The nanobody covers a patch where a short helical stretch of the target runs through a loop into a strand, with a second, largely hydrophobic loop alongside. The target is a PPPDE domain-containing protein from Herpotrichiellaceae, possibly just one domain of it. All structures and binding effects here are inferred by computation, and none is measured.

Target sequence: MATYNVYIAEYISMPIFHNLLYIEFEPGKGRMYHVTGGHNVGWQYETREKDKIDDSIQFYGKHPKGTIAGADLQKVDQICRTVPMPRNQVLYGVPRNKDCRHWVLDALAKMEQQGVFKPSK

Starting nanobody (VHH): QVQLQESGGGLVQAGGSLRLSCAASGYTVSTWINGWYRQAPGKEREFVAAIDTDGNTLYADSVKGRFTISRDNAKNTVYLQMNSLKPEDTAVYYCAARKGGTPSPTRYWGQGTQVTVSS

Numbering runs sequentially along each chain, without an antibody scheme. In the starting model, the binder's CDR3 hydrogen-bonds to the target stretch from Asp54 to Tyr60 through Arg98, Gly101, Thr102 and Arg107. CDR2 residues Ala50, Asp52 and Leu58 gather around target Ile57, while framework residues Tyr37 and Phe47 meet target Tyr60 and Ile12, respectively. Each candidate makes one replacement in the incumbent, the best design so far, and is compared with it.

## Candidate 1: p.Pro103Asn

With p.Pro103Asn in CDR3, the candidate comes out ahead in the prediction. The proline only grazes target Asp54 and Lys62. Asparagine hydrogen-bonds to both through its backbone, adds a side-chain bond to Lys62 and rests against target Pro27. Binder Arg107 also gains a bond to the backbone of target Phe59. Proline has neither a backbone NH nor a polar side chain, so asparagine probably suits this charged spot better. This becomes the incumbent.

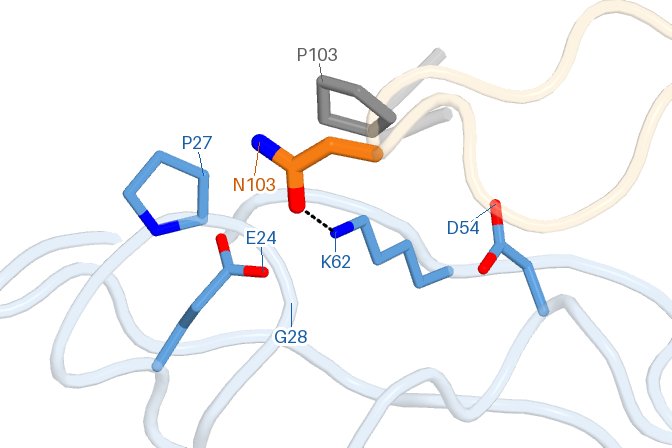
The p.Pro103Asn site, with the old side chain gray, the new one orange, and target Glu24, Pro27, Gly28, Asp54 and Lys62 blue. The close-ups each come from a single predicted structure, whose polar contacts are dashed; the text goes by what most predictions agree on, which may be fewer bonds.

## Candidate 2: p.Arg98Lys

The modelled interaction gets much weaker with p.Arg98Lys. This CDR3 arginine hydrogen-bonds to the target backbone at Asp54, Ser56 and Phe59 and lies against Phe59. With lysine, the binder cannot be placed reliably. Positive charge alone seems insufficient, perhaps because lysine's amine cannot span several carbonyls as arginine's broad guanidinium group can. Arg98 stays.

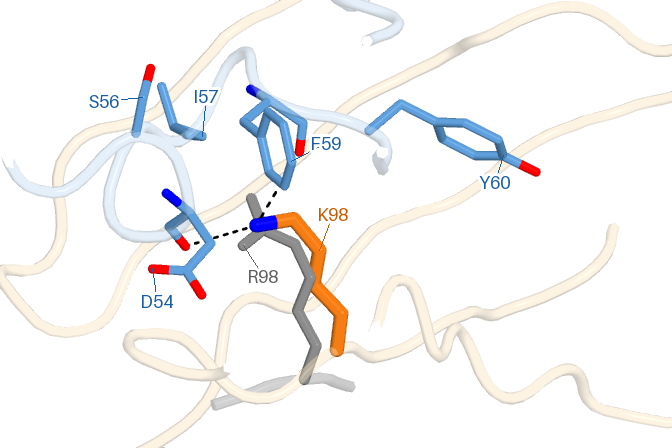
Close-up of p.Arg98Lys with target Asp54, Ser56, Ile57, Phe59 and Tyr60.

## Candidate 3: p.Arg107Phe

Also in CDR3, p.Arg107Phe comes out far behind in the prediction. Arginine bonds to the backbone of target Phe59 and Tyr60 and leans on Tyr60. A phenyl ring could in principle stack there, but it cannot supply those hydrogen bonds. That is a likely cause, though there is no dependable model of the new complex to inspect. The incumbent stands.

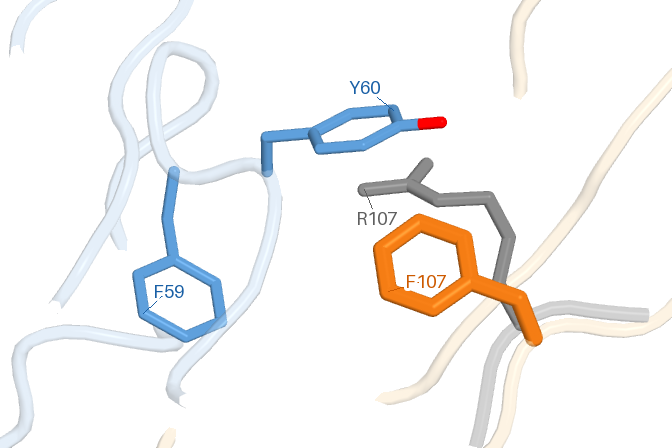
The p.Arg107Phe variant laid onto the earlier design's pose, with target Phe59 and Tyr60.

## Candidate 4: p.Pro105Ser

The replacement p.Pro105Ser makes the modelled interaction stronger. Proline at this CDR3 position touches target Asp54 and Phe59, whereas serine sits against Gly61 and hydrogen-bonds to the backbone of Lys62, both in the target strand. A small hydroxyl-bearing side chain plausibly fits close to the strand, and removing proline may let the loop adjust. The new incumbent carries Asn103 and Ser105.

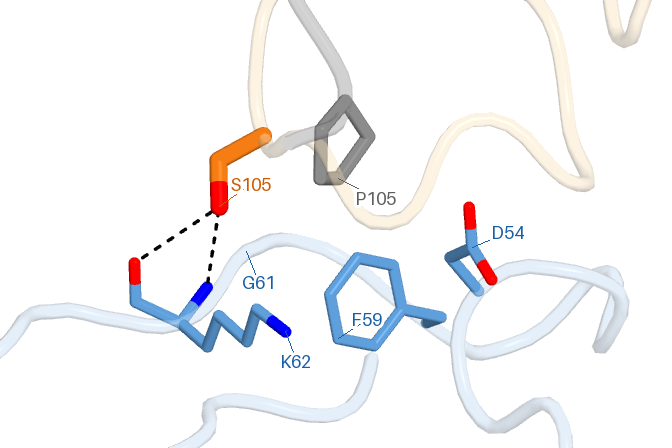
Close-up of p.Pro105Ser with target Asp54, Phe59, Gly61 and Lys62.

## Candidate 5: p.Arg98Gly

The prediction puts p.Arg98Gly far behind the incumbent. Arginine's bonds to the backbone of target Asp54, Ser56 and Phe59 disappear, and the binder adopts a different pose in which glycine merely brushes target Ile57. This suggests that the arginine side chain helps set the orientation of the nanobody. The replacement is dropped.

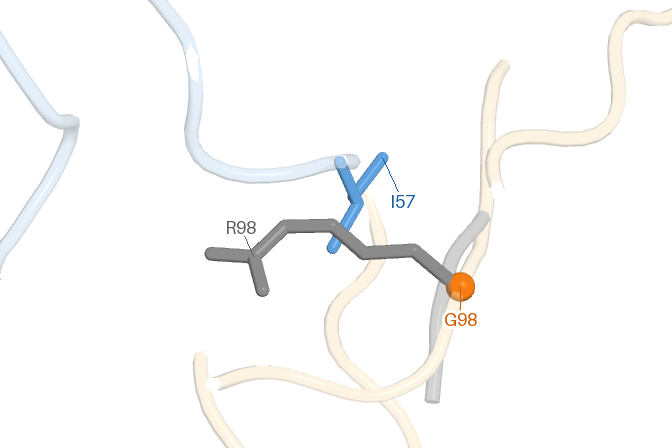
The p.Arg98Gly site with target Ile57, the old binder laid onto the new pose.

## Candidate 6: p.Arg107Tyr

With p.Arg107Tyr, the modelled interaction gets weaker. Tyrosine preserves both the packing against target Tyr60 and the hydrogen bond to its backbone, but loses the bond to the backbone of Phe59. Its hydroxyl, which phenylalanine lacks, appears to do part of arginine's job. Arg107 is kept.

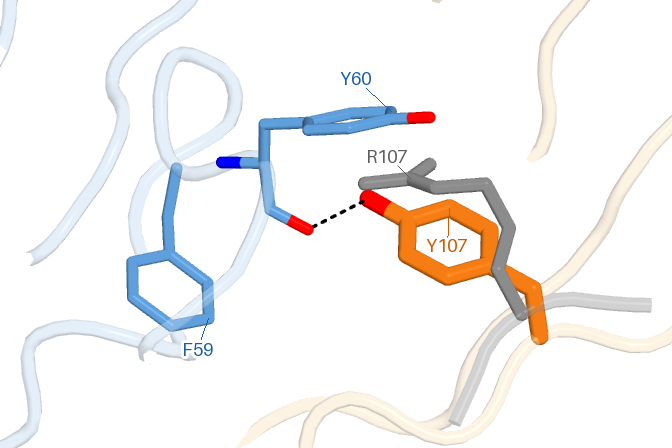
Close-up of p.Arg107Tyr with target Phe59 and Tyr60.

## Candidate 7: p.Arg107Leu

The p.Arg107Leu candidate falls far behind in the prediction. No trustworthy arrangement of the complex emerges, so leucine's contacts are unknown. A shorter, purely hydrocarbon side chain presumably cannot stand in for arginine's bonds to the backbone of target Phe59 and Tyr60. The incumbent is unchanged.

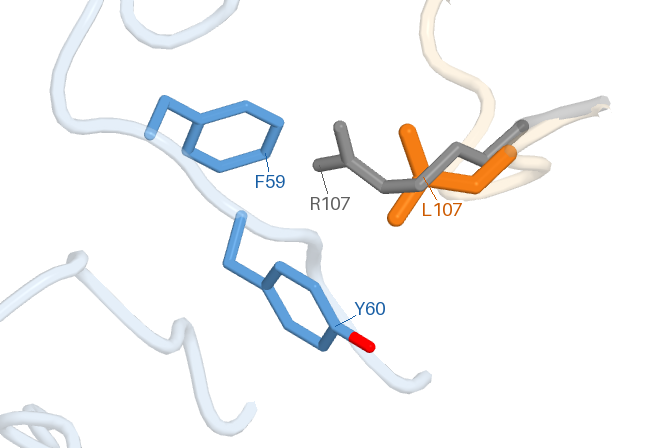
Target Phe59 and Tyr60 at the site of p.Arg107Leu.

## Candidate 8: p.Ser105Gln

A weaker modelled interaction follows from p.Ser105Gln. Glutamine still bonds to the backbone of target Lys62, but rests on that residue instead of Gly61. Elsewhere, binder Phe47 loses the contact it has with target Met14 in the incumbent, and binder Arg107 loses its bond to target Phe59. The longer side chain may nudge the binder out of position. Ser105 remains.

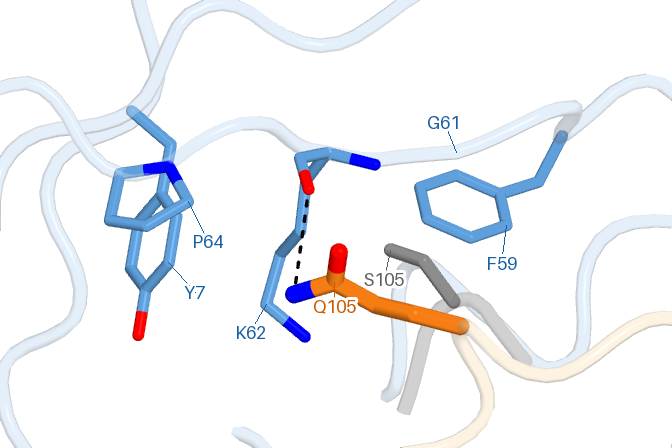
Close-up of p.Ser105Gln with target Tyr7, Phe59, Gly61, Lys62 and Pro64.

## Candidate 9: p.Thr57Asn

In CDR2, p.Thr57Asn comes out about level in the prediction. The binder's threonine makes only glancing contact with target Ile57, and so does asparagine. Exchanging small polar residues at the margin of the interface seems to matter little, and the incumbent keeps its threonine.

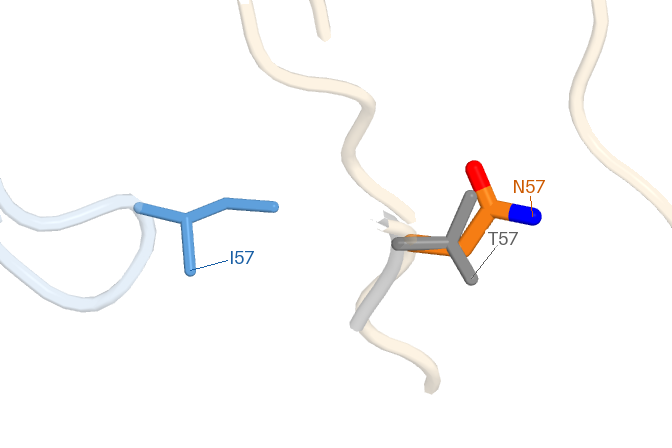
The binder's p.Thr57Asn replacement beside target Ile57.

## Candidate 10: p.Ser105Phe

The modelled interaction becomes much weaker with p.Ser105Phe. The ring lies against target Phe59 and Lys62, but serine's contact with Gly61 and its bond to the Lys62 backbone are gone. The new packing apparently fails to compensate for losing a close polar fit against the strand. The replacement is not carried forward.

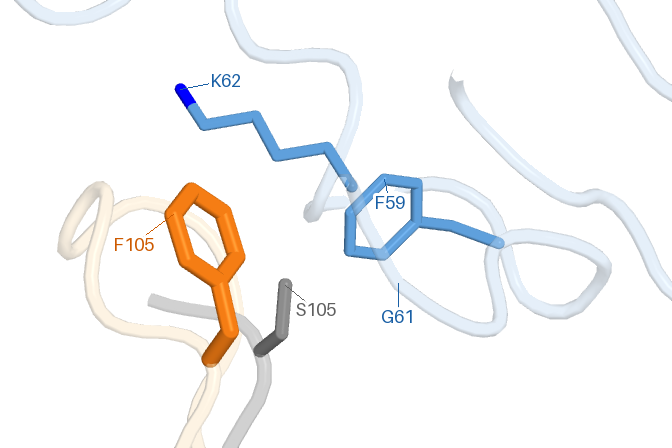
Close-up of p.Ser105Phe with target Phe59, Gly61 and Lys62.

## Candidate 11: p.Gly101Tyr

The CDR3 replacement p.Gly101Tyr comes out behind in the prediction. Glycine bonds through its backbone to target Asp54 and Asp55. Tyrosine keeps the Asp54 bond, reaches Asp55 with its side chain instead, and lies against target Lys52 and Asp55. Binder Asn103 gains contact with target Pro27, while binder Phe47 loses target Met14. The contacts alone do not clearly explain the result, though glycine may allow a loop shape that tyrosine strains. Gly101 stays.

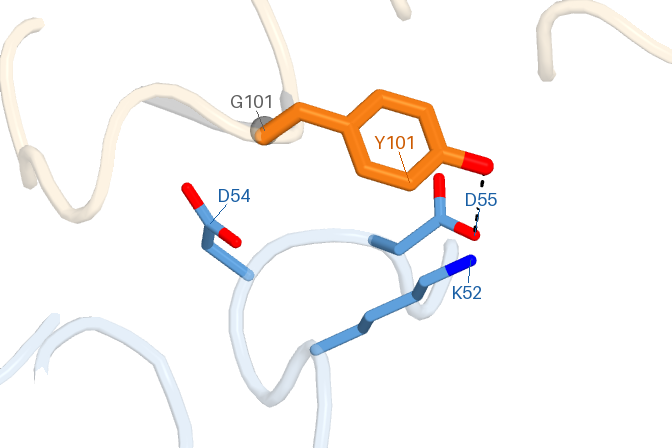
Close-up of p.Gly101Tyr with target Lys52, Asp54 and Asp55.

## Candidate 12: p.Ala50Met

Making p.Ala50Met in CDR2 weakens the modelled interaction. Alanine touches target Ile57, and methionine reaches both Ile57 and Ile12, but binder Leu58 loses its contact with target Gln58. Although methionine is chemically suited to isoleucines, its bulk may crowd a patch that Leu58 already occupies. The incumbent retains Ala50.

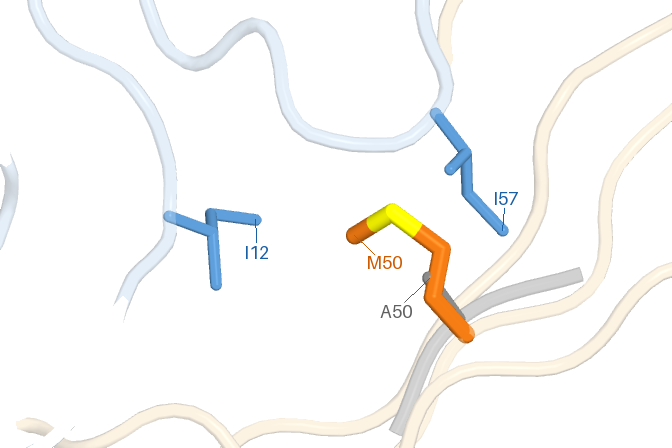
Target Ile12 and Ile57 at the site of p.Ala50Met.

## Candidate 13: p.Ser105Asp

With p.Ser105Asp, the candidate lands far behind in the prediction. Aspartate forms a salt bridge with target Lys62 but gives up serine's bond to that residue's backbone and its contact with Gly61. Binder Phe47 and Arg107 also lose their links to target Met14 and Phe59, respectively. A carboxylate cannot donate a hydrogen bond and is costly to strip of water, which may outweigh the charge pairing. Serine is kept.

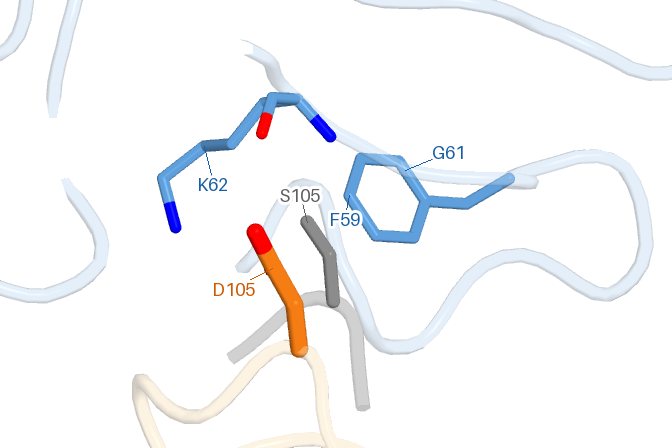
Close-up of p.Ser105Asp with target Phe59, Gly61 and Lys62.

## Candidate 14: p.Asn103Ile

The replacement p.Asn103Ile leaves the modelled interaction much weaker. In the current incumbent, asparagine's side chain bonds to target Glu24 and Lys62, and its backbone to Asp54. Isoleucine instead rests on target Pro27 and bonds to Lys62 only through its own backbone. Binder Ile33 gains contact with target Asp55, but binder Phe47 and Ala60 both lose target Met14, and Ser105 loses its bond to the target strand. The amide probably helps hold CDR3 in a position that benefits the wider interface. Asn103 stays.

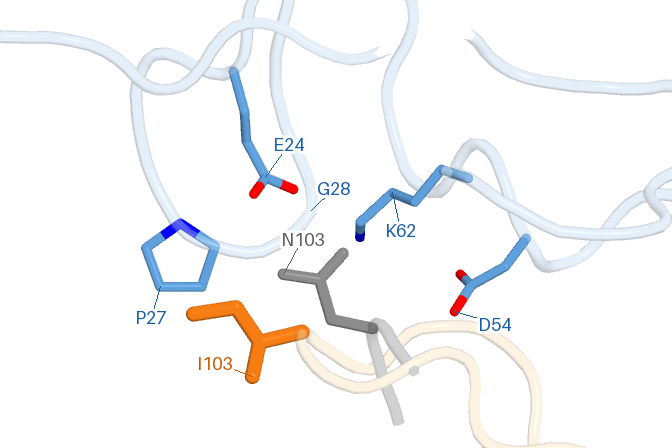
Close-up of p.Asn103Ile with target Glu24, Pro27, Gly28, Asp54 and Lys62.

## Candidate 15: p.Arg107Val

In the prediction, p.Arg107Val trails far behind. Arginine's bonds to the backbone of target Phe59 and Tyr60 give way to a complex too uncertain to interpret. Short, branched and nonpolar, valine likely lacks both the reach and the donor groups this position calls for. The incumbent holds.

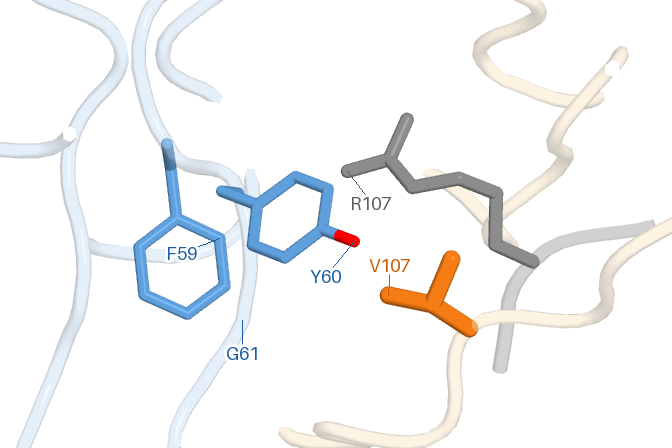
Close-up of p.Arg107Val with target Phe59, Tyr60 and Gly61.

## Candidate 16: p.Arg98Ser

The modelled interaction gets far weaker with p.Arg98Ser, and the binder has no reliable placement. Serine can donate a hydrogen bond, but it is presumably too short to bridge the backbone of target Asp54, Ser56 and Phe59 as arginine does. Arg98 is retained.

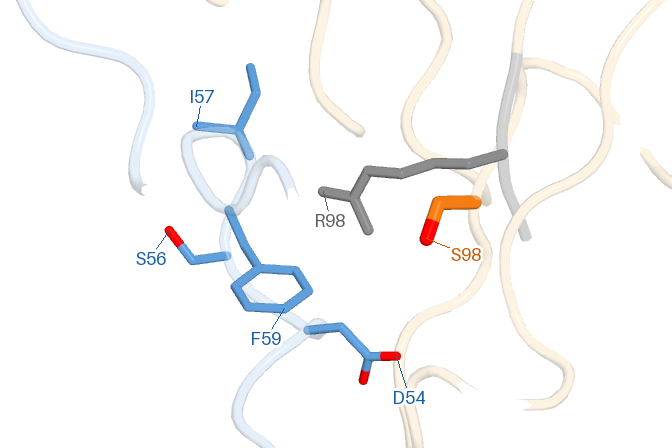
Close-up of p.Arg98Ser with target Asp54, Ser56, Ile57 and Phe59.

## The resulting design

The best design overall is candidate 4, carrying p.Pro103Asn + p.Pro105Ser. It comes out far ahead of the start in the prediction, with moderate confidence in the modelled interface.

Final sequence: QVQLQESGGGLVQAGGSLRLSCAASGYTVSTWINGWYRQAPGKEREFVAAIDTDGNTLYADSVKGRFTISRDNAKNTVYLQMNSLKPEDTAVYYCAARKGGTNSSTRYWGQGTQVTVSS

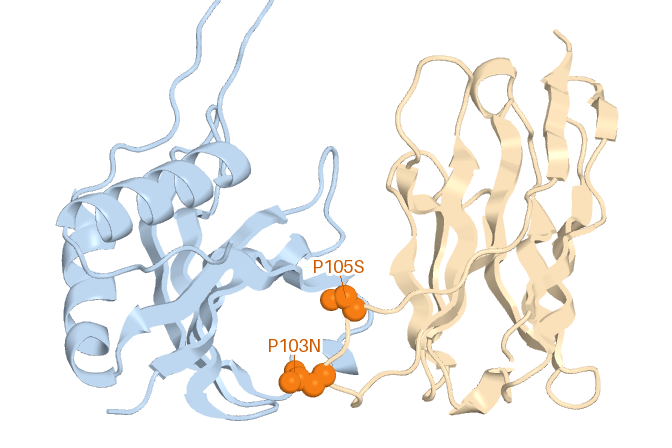
The whole final complex, with the target pale blue, the binder pale orange and the side chains from p.Pro103Asn + p.Pro105Ser as orange spheres.

Against this target, the predictions favor a CDR3 that hydrogen-bonds to the target's backbone between Asp54 and Lys62. Arginine is preferred at binder positions 98 and 107, probably for its reach and its spread of donor groups. Even lysine is a poor substitute at 98, and tyrosine only partly serves at 107. Position 103 does best with asparagine's polar amide facing target Glu24 and Lys62, position 105 with a small, neutral serine against the strand, and position 101 with glycine.

Beside this polar network, the favored model has a largely hydrophobic contact area. Binder Phe47 meets target Ile12, Met14 and Phe17, binder Ala60 and Asp61 adjoin Met14, binder Ala50, Asp52 and Leu58 surround target Ile57, and binder Tyr37 rests on target Tyr60. Binder position 57 tolerates the one conservative exchange tried.

The predictions argue against replacing either arginine, using proline or isoleucine at 103, adding bulk at 50, 101 or 105, or placing a negative charge at 105. They favor preserving the existing hydrogen bonds and packing over gaining a salt bridge or extra local contact at their expense.